User: A tyrosine stands out at this site, on a helix lined with other aromatic and aliphatic side chains. The target is restriction endonuclease subunit S from Bacillota, possibly a single domain of it.

Target sequence: MTIHFLQNIFEKSINGEWGNEDSGKGEATAVIRTSNFLNSGRLNLDNIVCRDIDKNKNSDKILRTGDIIIEKSGGSPNQPVGRVVYFDVTDQDYFTNNFTSILRVKPGYNSKYIFYLMKYLYDTKKVLKFQNQTTGIINL

Starting minibinder, 74 residues: SKELKKELERIVKEFKKVVIEMEKEGEEDEEKEEELFKLGEKIFKYYMKLEEAGLIKEAEKILNKGIEEMMFNN

The predicted pose of the binder on its target:
Amino acid sequence: MTIHFLQNIFEKSINGEWGNEDSGKGEATAVIRTSNFLNSGRLNLDNIVCRDIDKNKNSDKILRTGDIIIEKSGGSPNQPVGRVVYFDVTDQDYFTNNFTSILRVKPGYNSKYIFYLMKYLYDTKKVLKFQNQTTGIINL
Amino acid sequence: SKELKKELERIVKEFKKVVIEMEKEGEEDEEKEEELFKLGEKIFKYYMKLEEAGLIKEAEKILNKGIEEMMFNN
């Protein structure tokens, strides 16, 4: 039996991108890392890094308002699902790195409510049950 | 059963209420965050009970209805 709840809400799970070291050509882009995640589900961008990422090749990986970003592993063998944060920053383009994924909500849905629902499902290991039954939706 | 469905509906309604209250206040509220955590545990519990009873589609319908209602209300 498959749990379809999350399959029908998200367009796709999109892997993050890390790119290359900033070459100084003025084309580097801000990249979110798990060190920017707050346990509250907000972002702290004070220590953002910039990386050289080809925006034309990676246009779908540029973060959009309403994206949910998920930490892939939490960095621990006994915490297979990490934190989620809500992205609503508009001051510049952002990527998120390869230890995270973008969960992009289908048009028409309230992504902020879905973020709250996911945060309080993902704050515990209960998401492992959903993930095992919905393989292919959340790329963790 | 009807009882499992009604309980999941009640829990989702309360979860939505707390989310709306948190967004309205605009401040971090540790008590409401703890409440959402507990309600999320109950959502998961009753969702799994409905799956075990062969009613996974009803559980999904209840959660999807909650999502749809938040589209209209906010």

How do they meet?

Advisor: That tyrosine, target Tyr113, lies against binder Phe15, Lys16 and Val19 in helix 1, Ile67 in helix 3 and Met70 just beyond. Binder helix 2 covers target Tyr120 and Lys126. All structures and binding outcomes here are computed predictions, not measurements.

User: What happens to binding in the first trial, when the binder carries p.Glu41Met + p.Glu51Tyr + p.Lys57Arg + p.Leu63Phe?

Advisor: Predicted binding deteriorates sharply. Originally, binder Glu41 forms a salt bridge with target Lys126, Glu51 hydrogen-bonds to target Gln133, and Leu63 touches target Phe5. The variant cannot be placed reliably, so lost polar pairing is only a possible cause.

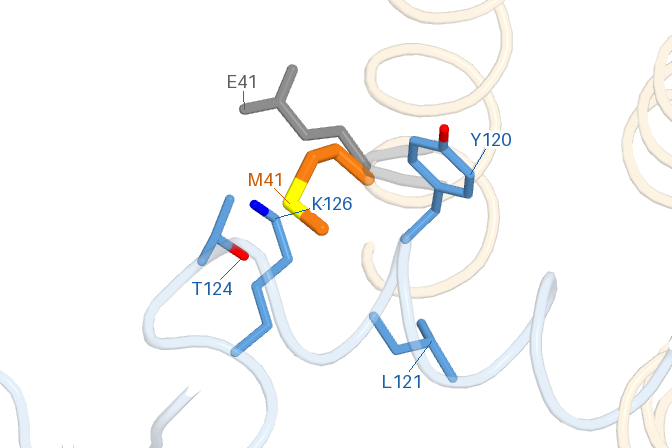
Here p.Glu41Met is overlaid on the earlier pose near target Tyr120 and Lys126, with the old side chain gray, the new one orange and target residues blue. Throughout, dashed lines are the polar contacts of just the one model drawn; the text follows the consensus of the predictions, so the two can differ.

User: Does binding rise after p.Glu51Val + p.Leu63Ala?

Advisor: No, it is predicted to fall steeply. Shorter side chains may withdraw support from target Met1, Gln133 and Phe5, but no dependable structure confirms this.

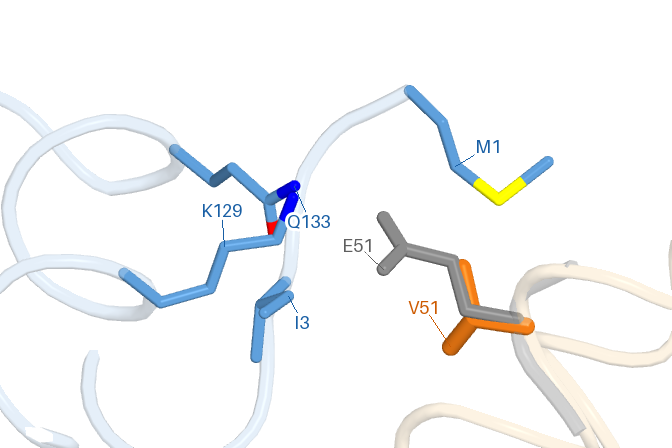
The earlier pose with p.Glu51Val overlaid, near target Met1 and Gln133.

User: If p.Met22Ile + p.Glu28Phe + p.Glu33Trp + p.Met48Gln were made, would binding suffer?

Advisor: Yes, modelled binding would suffer badly, with no clear docking position. Phenylalanine cannot keep the salt bridge from binder loop residue Glu28 to target Arg42, and replacing Met22 may disturb packing on target Tyr116. The starting design stays.

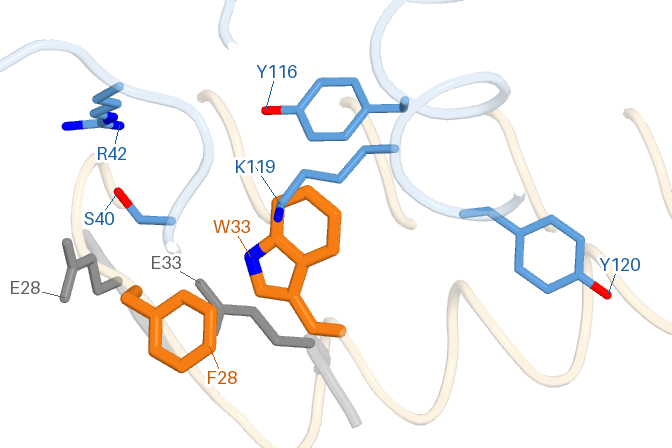
Substitutions p.Glu33Trp + p.Glu28Phe near target Arg42, Tyr116 and Tyr120.

User: Does p.Glu23Gln + p.Glu41Asp + p.Glu60Asp + p.Asn64Glu bind less or more avidly than the best design so far?

Advisor: More avidly, by prediction, and all four carry forward. Binder Gln23 gives up a salt bridge to target Lys112 and a hydrogen bond to Tyr116, bonding to target Asn110 instead. The shorter Asp41 leaves target Lys126 to hydrogen-bond with Tyr120. In binder helix 3, Asp60 loses a bond to the backbone of target His4, while Glu64 settles against target Phe5. Their individual contributions cannot be separated.

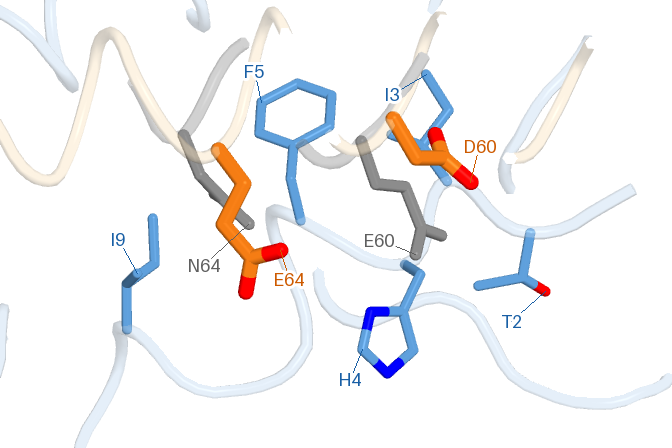
Substitutions p.Glu60Asp + p.Asn64Glu near target His4, Phe5 and Ile9.

User: Is binding gained or reduced with p.Phe37Met?

Advisor: Gained, in the prediction, so it is kept. This helix 2 residue retains target Tyr120 and releases Thr124, while binder Phe44 picks up target Lys129. Flexible methionine may fit beside the tyrosine more easily than a rigid ring does.

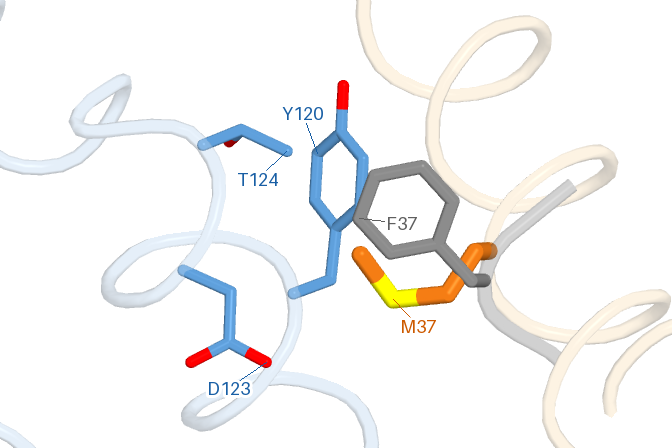
Substitution p.Phe37Met beside target Tyr120 and Thr124.

User: Rate p.Glu28Leu + p.Tyr47Glu: helps, hurts, or neutral?

Advisor: It hurts predicted binding greatly. Binder Leu28 still touches target Arg42 but cannot pair with its charge. In helix 2, Glu47 loses the tyrosine's contacts with target Phe5 and Phe130, a nonpolar patch that probably suits a carboxylate poorly.

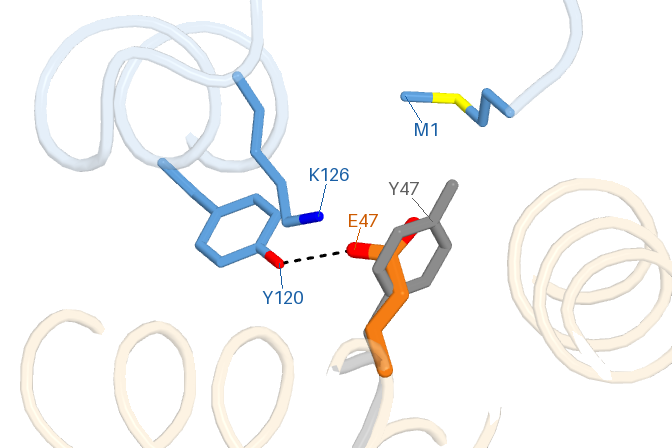
Substitution p.Tyr47Glu with target Met1, Tyr120 and Lys126, the old binder overlaid on the new pose.

User: What happens with p.Ile56Lys + p.Ile67Ala?

Advisor: Computed binding deteriorates sharply. The binder shifts as Lys56 bonds to the backbone of target Thr2. Ala67 gains a backbone hydrogen bond with target Asn110 but loses target Phe5, Tyr109 and Leu117. Binder Met70 and Met71 also shed contacts. Either substitution, or their combination, could be responsible.

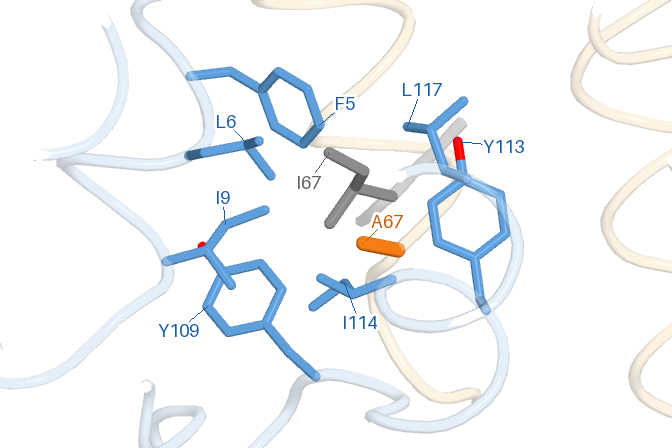
Substitution p.Ile67Ala among target Phe5, Tyr109, Tyr113 and Ile114.

User: Determine whether binding rises after p.Phe15Ala + p.Ile67Val.

Advisor: No, it is expected to fall a long way, and the variant's placement is uncertain. Binder Phe15 normally spans target Tyr113, Tyr116 and Leu117, so removing its ring while trimming Ile67 plausibly hollows out the hydrophobic centre.

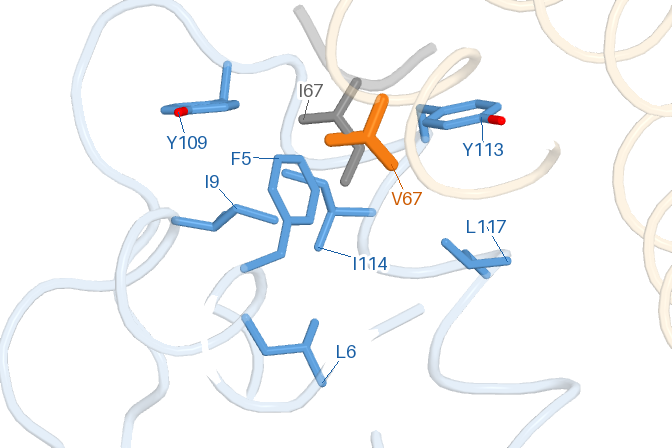
Substitution p.Ile67Val near target Tyr113, Ile114 and Leu117.

User: Would binding suffer with p.Asp41Gln + p.Met71Ile?

Advisor: Yes, severely, according to the prediction. Binder Gln41 touches target Thr124 instead of hydrogen-bonding to Tyr120, and Ile71 largely loses methionine's hold on the target's Gly108 and Tyr109 loop. Binder Phe44 also loses contacts, and new packing by binder Phe15, Val19 and Leu36 apparently cannot compensate.

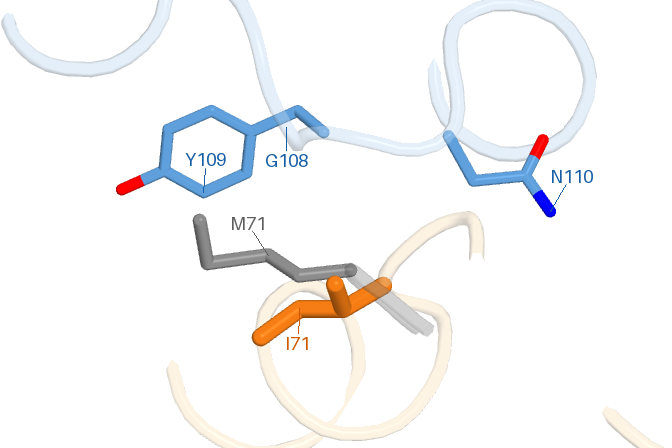
Substitution p.Met71Ile beside target Gly108, Tyr109 and Asn110.

User: Does the p.Gly40Ala + p.Ile67Ala variant bind less or more avidly?

Advisor: More avidly, as modelled, and both carry forward. Binder Ala40 adds a methyl against target Tyr120 and may steady helix 2. Ala67 again bonds to the backbone of target Asn110, this time keeping target Tyr109. The binder shifts, bringing its Val12 onto target Tyr113 and its Met37 onto target Tyr116. Since p.Ile67Ala also appears in a losing trial, its value may depend on its partner, or Ala40 may supply the gain.

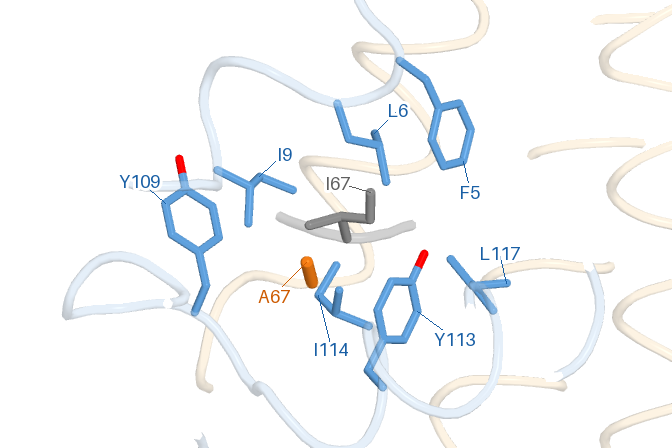
Substitution p.Ile67Ala near target Tyr109, Tyr113 and Ile114.

User: Is binding gained or reduced with p.Phe44Ile + p.Ala67Phe?

Advisor: Predicted binding is reduced. Binder Ile44 keeps target Tyr120 and Leu121 but misses Phe5, Leu117 and Phe130, suggesting that the ring's reach matters. Binder Phe67 trades target Tyr109 for Leu117, and binder Gln23 and Glu33 lose hydrogen bonds.

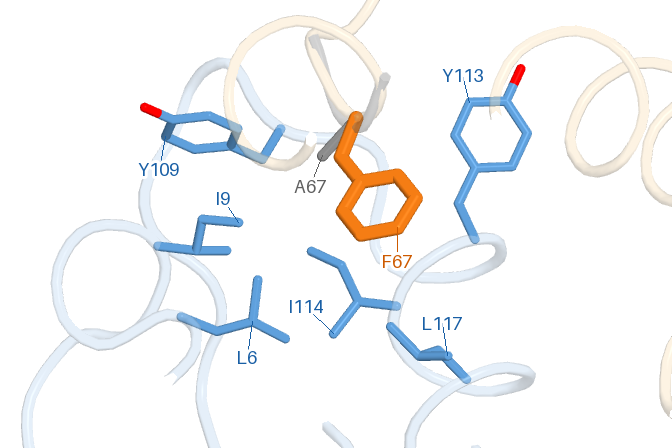
Substitution p.Ala67Phe near target Tyr109, Tyr113 and Leu117.

User: Rate p.Val12Phe + p.Phe44Tyr + p.Met48Ile + p.Leu63Arg.

Advisor: It hurts computed binding greatly, leaving no trustworthy arrangement. Possible causes include crowding at target Tyr113, a hydroxyl in the nonpolar pocket around binder Phe44, and a charge beside target Phe5.

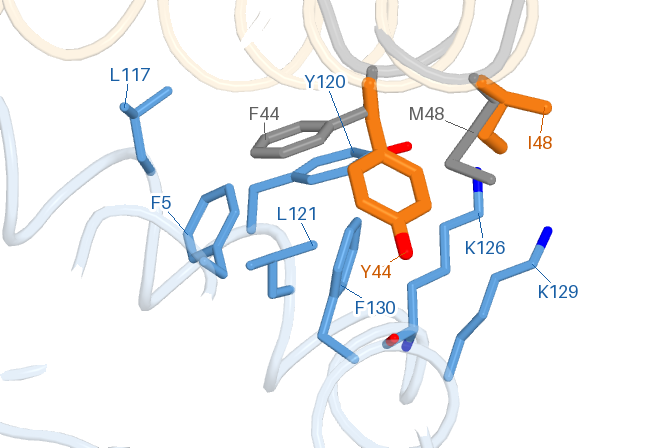
The earlier pose with p.Phe44Tyr + p.Met48Ile overlaid, near target Phe5, Leu121 and Phe130.

User: What happens when the binder carries p.Leu63Met?

Advisor: Binding is expected to stay about level. Methionine still covers target Phe5, apparently a fair hydrophobic substitute, although a backbone hydrogen bond to target Tyr113 disappears. The best design so far keeps Leu63.

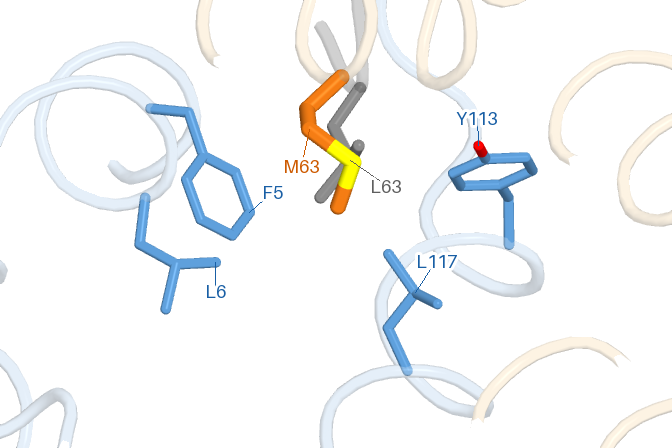
Substitution p.Leu63Met beside target Phe5 and Tyr113.

User: Does binding rise after p.Gln23Trp?

Advisor: No, predicted binding falls steeply. Tryptophan lies against target Asn110, Lys112 and Tyr113 but loses glutamine's hydrogen bond. Its bulk seems to displace the binder: Asp41 loses the salt bridge it has by now formed with target Lys126, and Phe44 leaves target Phe5 and Phe130.

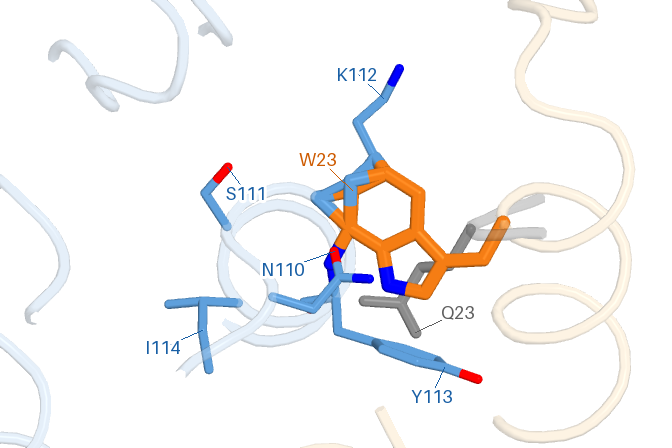
Substitution p.Gln23Trp near target Asn110, Lys112 and Tyr113, the old binder overlaid on the new pose.

User: If p.Glu69His were made, would binding suffer?

Advisor: Yes, modelled binding would suffer. This binder loop residue keeps its backbone bond to target Gly108 but loses target Asn110, and the distant bridge from binder Asp41 to target Lys126 breaks. Losing negative charge may matter, though the local contacts do not fully explain the result.

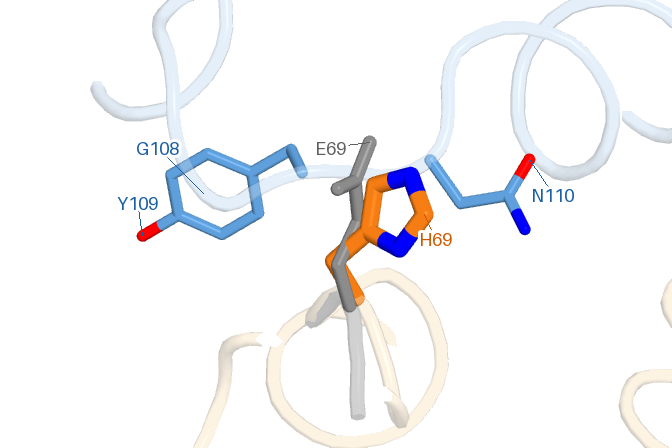
Substitution p.Glu69His beside target Gly108, Tyr109 and Asn110.

User: Does p.Lys16Arg + p.Asp41Leu + p.Asp60Val + p.Glu69Leu bind less or more avidly?

Advisor: Less avidly, by prediction. Binder Arg16 and Leu69 preserve the earlier contacts, and Val60 gains target Phe5. Leu41, however, touches target Thr124 and cannot make aspartate's polar bonds to target Tyr120 and Lys126. That is a plausible cause, but this trial does not isolate it.

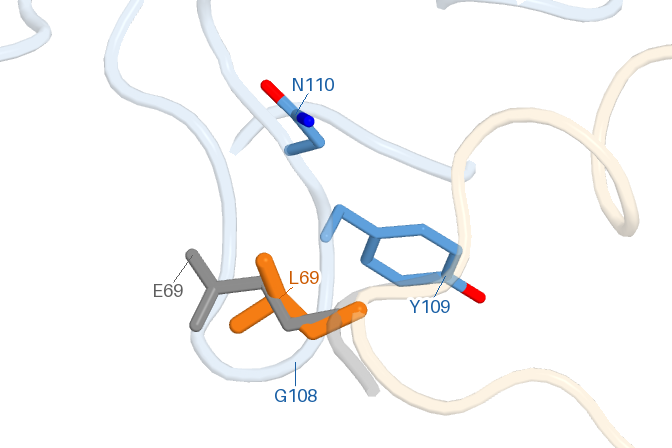
Substitution p.Glu69Leu beside target Gly108, Tyr109 and Asn110.

User: Is binding gained or reduced with p.Phe44Trp?

Advisor: Reduced, as computed. Tryptophan keeps target Leu121 and reaches Met1, Ile3 and Lys126, but abandons target Phe5, Leu117, Tyr120 and Phe130. The larger ring probably fits poorly where phenylalanine sits.

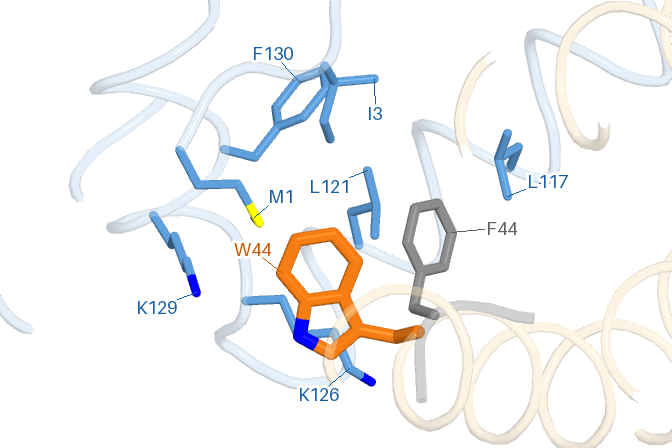
Substitution p.Phe44Trp among target Met1, Ile3, Leu121 and Phe130.

User: Which design is best overall?

Advisor: The one carrying p.Glu23Gln + p.Phe37Met + p.Gly40Ala + p.Glu41Asp + p.Glu60Asp + p.Asn64Glu + p.Ile67Ala. Its predicted binding is far better than the starting design's, and its interface is modelled with confidence.

Its sequence: SKELKKELERIVKEFKKVVIEMQKEGEEDEEKEEELMKLADKIFKYYMKLEEAGLIKEADKILEKGAEEMMFNN

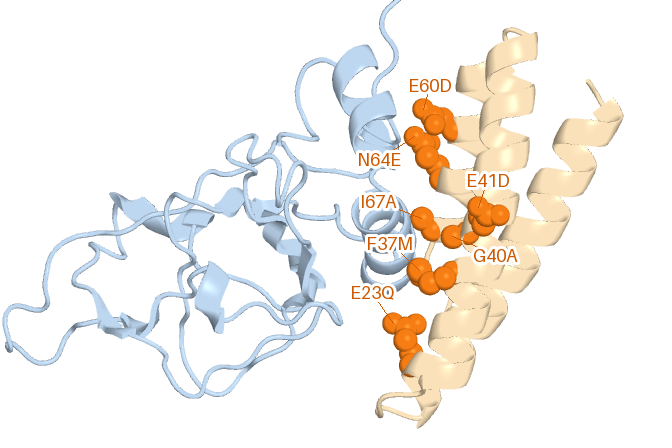
The whole final complex, with the target pale blue, the binder pale orange and side chains that differ from the start as orange spheres.

User: What does this target want from a binder?

Advisor: The predictions favor a closely fitted hydrophobic centre. Binder Phe15 covers target Tyr113, Tyr116 and Leu117, while binder Phe44 and Tyr47 meet target Phe5 and Phe130. Flexible Met37 and small Ala40 on the binder suit target Tyr120, and binder position 63 accepts leucine or methionine. Binder Ala67, at least alongside Ala40, fits close to the backbone of target Asn110.

Around that centre they favor polar partners: binder Gln23 for target Asn110, binder Asp41 for target Tyr120 and Lys126, binder Glu28 and Glu33 for target Arg42, and binder Glu69 along the target's Gly108 loop.

They disfavor tryptophan at binder position 23 or 44 and histidine at 69. Less certainly, because those substitutions come in groups, they also disfavor removing the binder's central aromatic rings or replacing its paired acidic residues with uncharged ones.